User: I'm looking at a nanobody and the surface it covers on a DUF1934 domain-containing protein from Prevotellamassilia. That surface is mostly β-strand: a greasy patch bordered by histidines, glutamines and a few charged residues. Each chain is numbered sequentially from its first residue.
Target sequence: MKKIKIESSLLTHTEHGEERIENQTEGHCEVGEHGVRLTFDELEENRHTVWVIADGLAECRRSGDVTSRFVFVPQRMLEAPYVIHGQTLPMQLYTHALSLKLSPKGGRCEIRYTLLQGGQAVADNHLELRFTFL
Starting binder: QVQLAESGGGLVQPGGSLRLSCSASGGLSGINSVGWYRQAPGKQRELVASILLYGEPTTNYADSVKGRFTISRDNVEKRVYLEMNNLKPEDTAVYYCNALRYLREYWGQGTQVTVSS

Computed backbone of the complex, before any changes:
Amino acid sequence: MKKIKIESSLLTHTEHGEERIENQTEGHCEVGEHGVRLTFDELEENRHTVWVIADGLAECRRSGDVTSRFVFVPQRMLEAPYVIHGQTLPMQLYTHALSLKLSPKGGRCEIRYTLLQGGQAVADNHLELRFTFL
Amino acid sequence: QVQLAESGGGLVQPGGSLRLSCSASGGLSGINSVGWYRQAPGKQRELVASILLYGEPTTNYADSVKGRFTISRDNVEKRVYLEMNNLKPEDTAVYYCNALRYLREYWGQGTQVTVSS
């Protein structure tokens, strides 16, 4: 398990236009035979996030102030329940593309997906997640 | 970028009532859920009430306010309200609106509620 710097950039397009959200934090990485497991905290340790990323599959679990499980499989629409404010939002996501590129210094994951609510597309998202060994 | 604005706070006697209002720039479009939080001096911020704005509206309340507080939405004025009845000194706090829009959180600046003789 190695210490890492994690940088994220989300480009989101909705009926209200485009917005780019960028974040940076530190965490840990376990490199496996077929992918990586990234762990980090946010919001002064009020949110714990775990990414498991392999070729053709990514999963993001959050716990703490929210609870969610996003599973990204290219060309699949999957349920993505999101618990906040003590209540569950029945969301879905459709993954258009997923890539993971690893190097001796870290890695980069890109995910393009559509976020849906009640089966209706509400956002088109392009997430870039970059991690660097410290 | 969504900007949230709270209003309706103030000074009230025990047993009195206030109605807080939360509005968002651009109205309620795209907002999944709204939660009201409060923070008293020296205490952690706590969820007081919440409402889902997707589908059938459902509500949630902290035990300490059940039966006294009501959260609702007004589609005409495009606001979420927290109606607070039978107020007690322990309800004194800064009240914050938190909105989730397209799974992104936004916080208001807060409005002071003081319940005192």
How does the binder sit there?

Reply: Both the poses and the binding outcomes here come from computation; nothing was measured. In the starting model, L103 in CDR3 fills a greasy pocket formed by target F70, Y82, M91 and L115. CDR1 and CDR2 lie over target H85, Q87, L89 and Q117, while binder E105 pairs with target R47.

User: Start with L52->N. L52 is in CDR2 and packs on target L89. Does this edit reduce the binder's predicted affinity?

Reply: No, predicted affinity seems steady, so L52 stays in the running best. N52 rests against target Q87 instead of L89. Perhaps a polar side chain beside a polar neighbor makes up for the lost greasy contact.

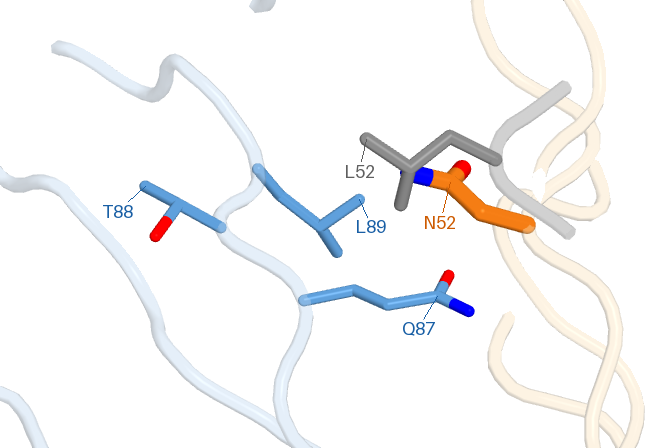
L52->N in close-up, with the old side chain in gray, the new one in orange and target residues Q87, T88 and L89 in blue. Dashes in these pictures mark polar contacts in a single prediction; the description keeps to bonds found in a majority of the models.

User: Next, L103->W, in the CDR3 pocket against target F70, Y82, M91 and L115. Is it likely to be harmful to binding?

Reply: Yes, likely harmful, and by a wide margin in the predictions; L103 stays. The model doesn't settle on a reliable placement for this variant, so there are no new contacts to interpret. Tryptophan is much bulkier than leucine and may simply be too large for the pocket.

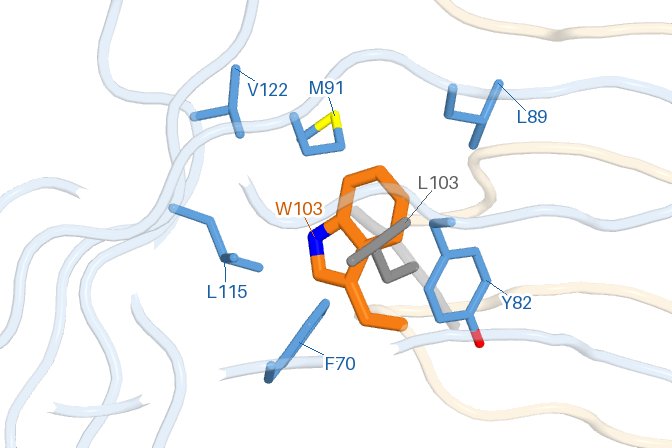
L103->W in close-up, with target residues F70, Y82, L89, M91, L115 and V122.

User: What about L103->M, at the same pocket position? Does it leave predicted binding unchanged?

Reply: No, predicted binding goes down, plainly though not drastically, and L103 stays. M103 still meets target Y82, M91 and L115 but loses F70. Elsewhere, binder T58 loses a hydrogen bond to target Q87 and R101 leaves H16, while S29 gains a hydrogen bond to H16. Methionine is as greasy as leucine but longer, which may suit the pocket less well.

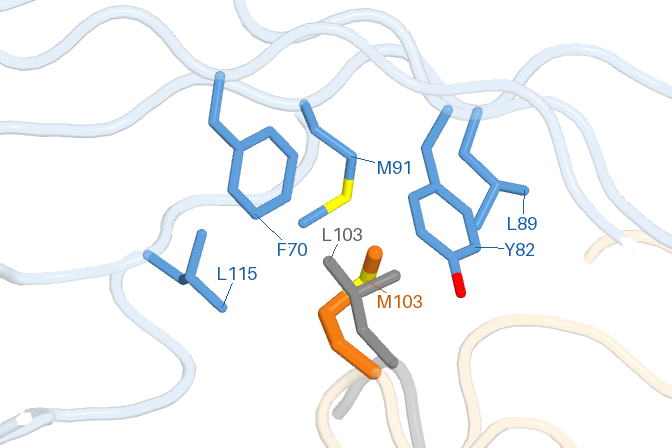
L103->M in close-up, with target residues F70, Y82, L89, M91 and L115.

User: Then L103->V, once more replacing the leucine that touches F70, Y82, M91 and L115. Does this variant gain or lose affinity compared with the running best?

Reply: It is predicted to gain affinity, clearly, so V103 is carried forward. Valine packs on only Y82 and L115 of the target, so a count of neighbors wouldn't foretell the gain. Binder R45 also forms a salt bridge with target D65, and binder E105 no longer crowds that like-charged residue. Across the three edits here, a shorter greasy side chain seems to suit the pocket best.

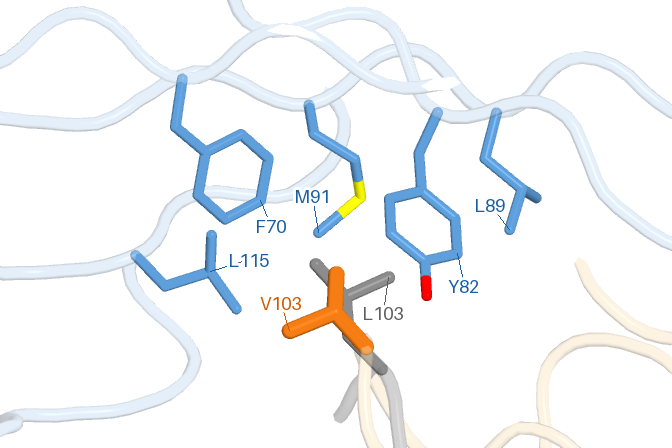
L103->V in close-up, with target residues F70, Y82, L89, M91 and L115.

User: Moving to CDR1: N32 packs on target L89 and hydrogen-bonds to Q117. Good or bad for predicted binding: N32->D?

Reply: Good, by a plain margin, and D32 joins V103 in the running best. The modelled contacts are the same as before, L89 and Q117, so they don't explain the gain. The edit does add a negative charge at nearly the same size, which may strengthen the polar contact.

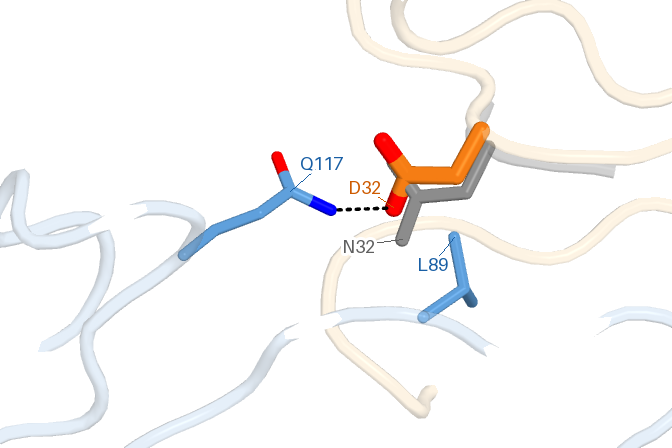
N32->D in close-up, with target residues L89 and Q117.

User: And if D32, with those same two contacts, becomes serine? What is the net effect on predicted binding when the running best is altered to give D32->S?

Reply: A large net loss, so D32 stays. S32 hardly reaches L89 or Q117, and binder Y54 loses its contact with target P90. Serine is smaller and uncharged, and probably too short to hold either neighbor.

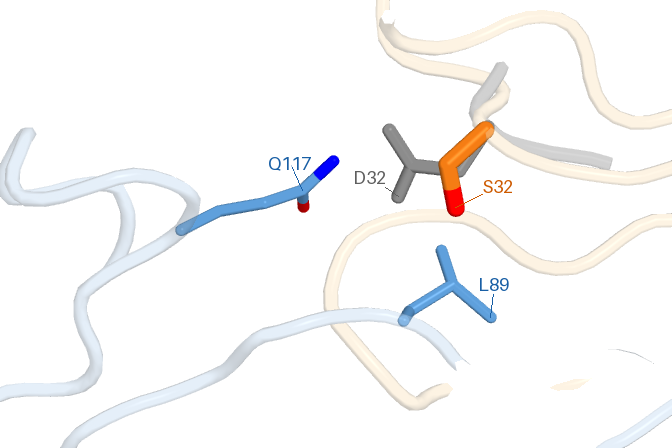
D32->S in close-up, with target residues L89 and Q117.

User: In CDR3, R101 packs on target H16. Does R101->L reduce the predicted affinity?

Reply: Yes, predicted affinity seems to decrease, by a plain step, and R101 stays. Yet L101 still packs on H16, and binder Y102 even gains a hydrogen bond to target E15. The contacts don't account for the drop; the loss of arginine's positive charge is one possible cause.

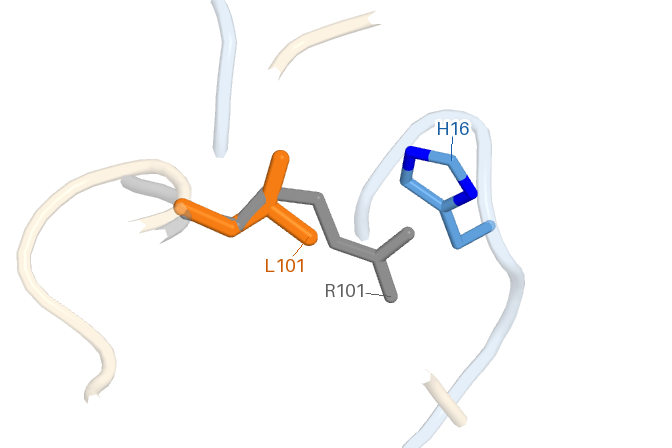
R101->L in close-up, with target residue H16.

User: Also in CDR3, E105 forms a salt bridge with target R47 and packs on I84, but sits near the like-charged D65. Is E105->D likely to be harmful to binding?

Reply: No, likely beneficial, by a plain margin, so D105 is carried forward with V103 and D32. D105 keeps both R47 and I84 and is no longer close to D65. The backbones of binder Q1 and V103 also gain hydrogen bonds, to target E19 and Y82. The shorter acid seems to keep the attraction while easing a repulsion.

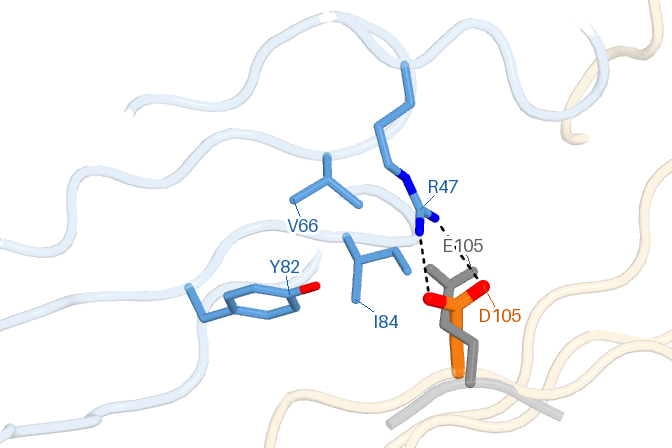
E105->D in close-up, with target residues R47, V66, Y82 and I84.

User: Next door, Y106 hydrogen-bonds to target E19. Does Y106->T leave predicted binding unchanged?

Reply: No, predicted binding goes down, plainly, and Y106 stays. T106 makes no lasting contact with the target. Threonine also has a hydroxyl, but it is much smaller than tyrosine and probably can't reach E19.

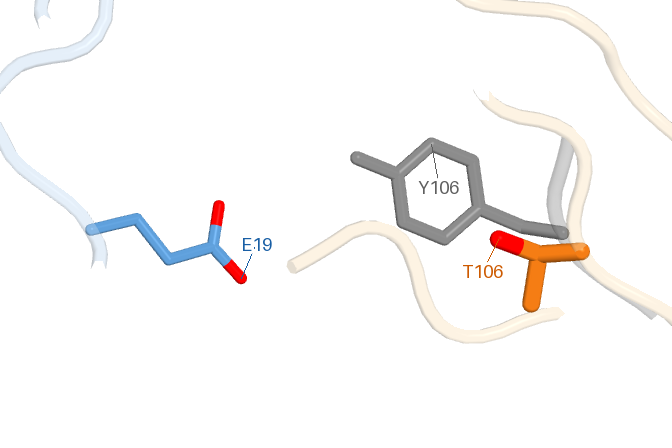
Y106->T in close-up, with target residue E19.

User: Back in CDR2, I51 only grazes target Q87. Does the I51->V variant gain or lose affinity compared with the running best?

Reply: Neither; affinity is predicted to hold, and I51 stays. V51 grazes Q87 just as lightly. The two side chains are similarly greasy and differ little in size, at a position that gives the target little to notice.

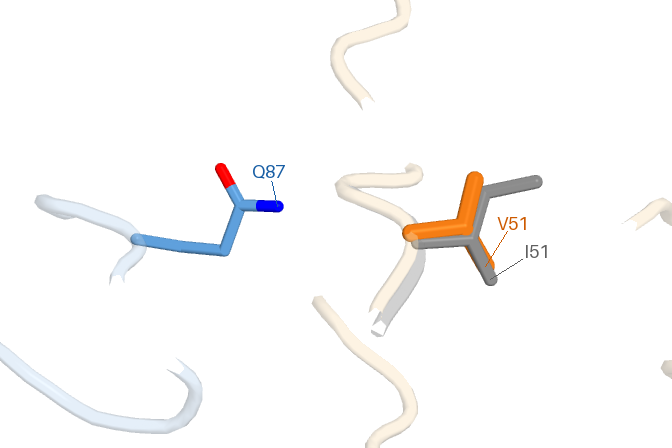
I51->V in close-up, with target residue Q87.

User: Y54, also in CDR2, now packs on target L89, P90 and Q117. Good or bad for predicted binding: Y54->S?

Reply: Bad, and by a large margin, so Y54 stays. S54 has no steady contact with the target. The damage spreads: D32 loses both L89 and Q117, and S50 loses a hydrogen bond to Q87. New contacts from binder S33 to H85 and W107 to L43 don't make up for it. Serine lacks the broad aromatic ring that covered this patch, which probably matters most.

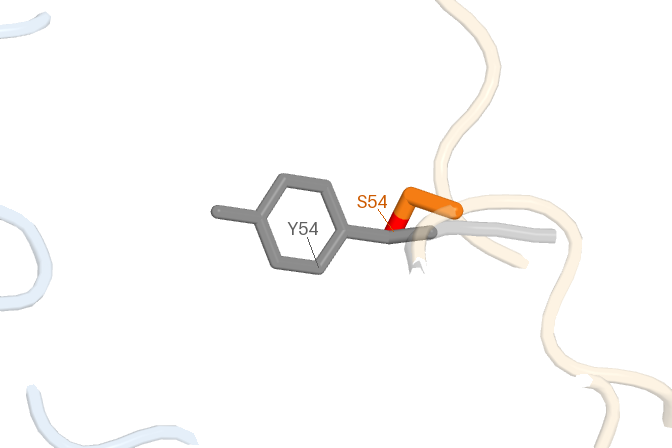
Y54->S in close-up, with the old binder laid onto the new pose and no target residue near enough to be drawn.

User: Position 32 again, where D32 packs on L89 and hydrogen-bonds to Q117. What is the net effect on predicted binding of D32->N, which restores the original residue?

Reply: A large net loss; D32 stays. N32 still packs on L89 but loses the hydrogen bond to Q117, while binder S29 gains one to H16. Asparagine is close to aspartate in size, so the missing negative charge is the likelier reason.

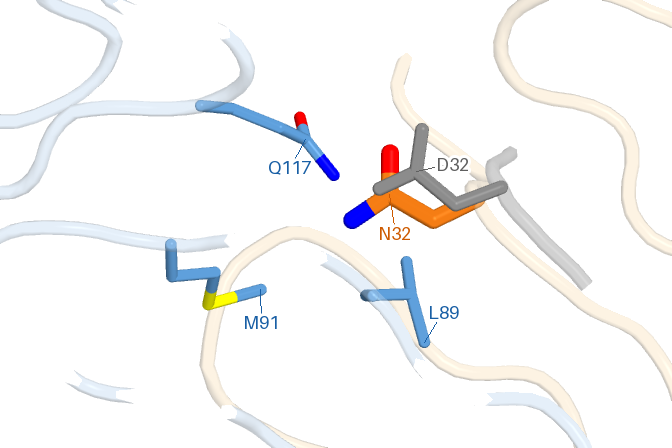
D32->N in close-up, with target residues L89, M91 and Q117.

User: Then keep the charge and lengthen the side chain: D32->E, at the same two contacts. Does that reduce the predicted affinity?

Reply: Yes, predicted affinity seems to fall sharply, and D32 stays. E32 keeps the hydrogen bond to Q117 but gives up L89. Nearby, L52 loses Q87 and L89, and S50 loses its hydrogen bond to Q87, though S33 now packs on H85. Charge alone is evidently not enough in the model; the extra length may disturb the packing.

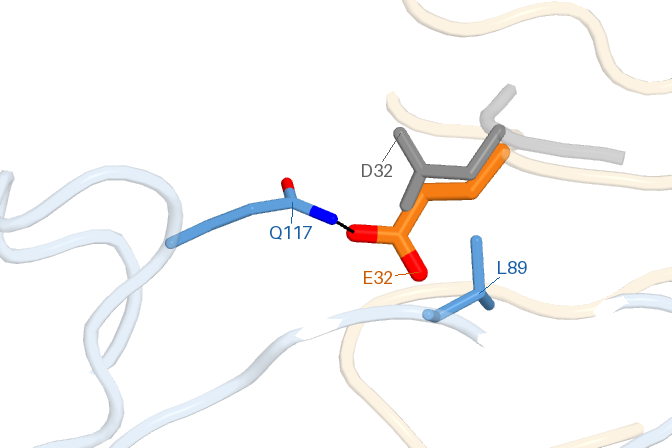
D32->E in close-up, with target residues L89 and Q117.

User: R101->L came up before D105 was in place. With R101 still packing on target H16, is the same edit likely to be harmful to binding now?

Reply: Yes, likely harmful, and this time the predicted loss is large; R101 stays. L101 again packs on H16, and V2 and S29 of the binder pick up contacts with H16 and E15. But S33, Y37 and S50 all lose contacts with H85. The lost positive charge may contribute, though the contacts don't show how.

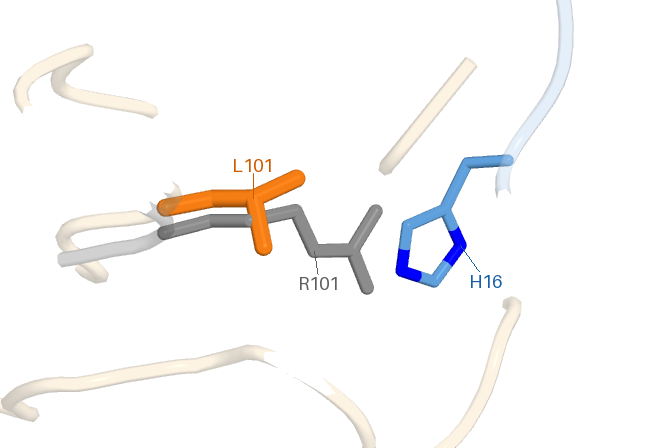
R101->L in close-up on the later background, with target residue H16.

User: Last position: R104 in CDR3 forms a salt bridge with target E19 and packs on I21. Does R104->K leave predicted binding unchanged?

Reply: No, predicted binding goes down, by a plain step, and R104 stays. K104 still packs on I21 but loses the salt bridge to E19. Lysine is also positive, so charge by itself doesn't suffice; arginine's larger charged group may hold the acid better.

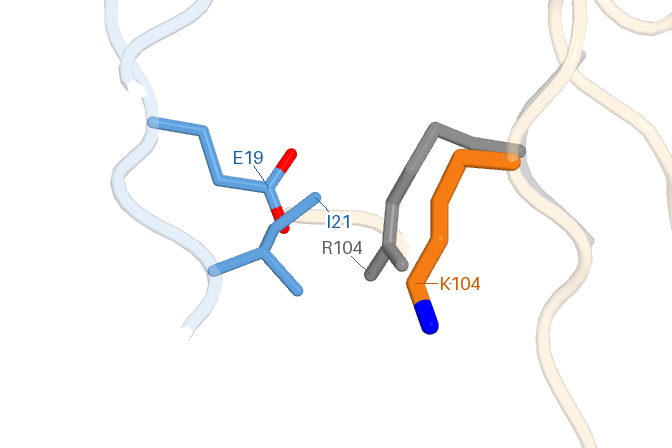
R104->K in close-up, with target residues E19 and I21.

User: So which design comes out best?

Reply: The one carrying N32->D, L103->V and E105->D, predicted to bind far better than the starting binder.
Best design: QVQLAESGGGLVQPGGSLRLSCSASGGLSGIDSVGWYRQAPGKQRELVASILLYGEPTTNYADSVKGRFTISRDNVEKRVYLEMNNLKPEDTAVYYCNALRYVRDYWGQGTQVTVSS

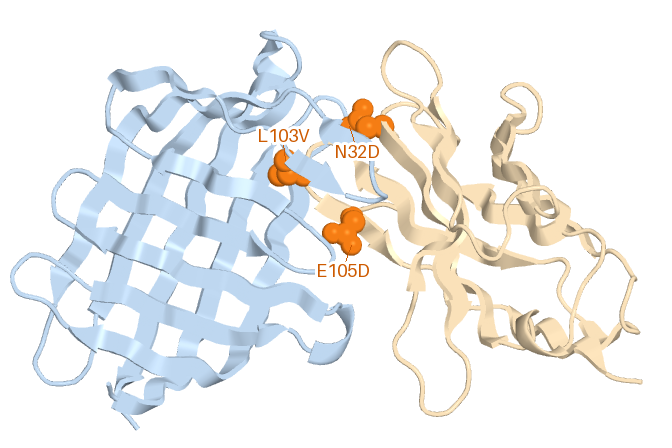
The whole complex, with the target in pale blue, the binder in pale orange and the side chains that differ from the start as orange spheres.

User: What does this target want from a binder?

Reply: The predictions favor a compact greasy side chain at 103, in the pocket lined by F70, Y82, M91 and L115: valine over leucine, with methionine and especially tryptophan worse. At 32, facing L89 and Q117, they favor a side chain both short and negative; asparagine, serine and glutamate all fall well behind aspartate. Position 54 needs a broad aromatic such as tyrosine over L89, P90 and Q117, and serine there is costly.

Around the charged rim, they favor a short acid at 105 to pair with R47 without crowding D65, arginine at 104 for E19, and tyrosine at 106 for E19. Arginine is also preferred to leucine at 101, beside H16, in both backgrounds tried, although the reason stays unclear. Positions 51 and 52 look more forgiving, at least for the single swap tried at each. The things to avoid are bulk in the pocket, lost charge at 32, and small side chains where tyrosine does the reaching. Whether any of these designs truly binds remains unknown.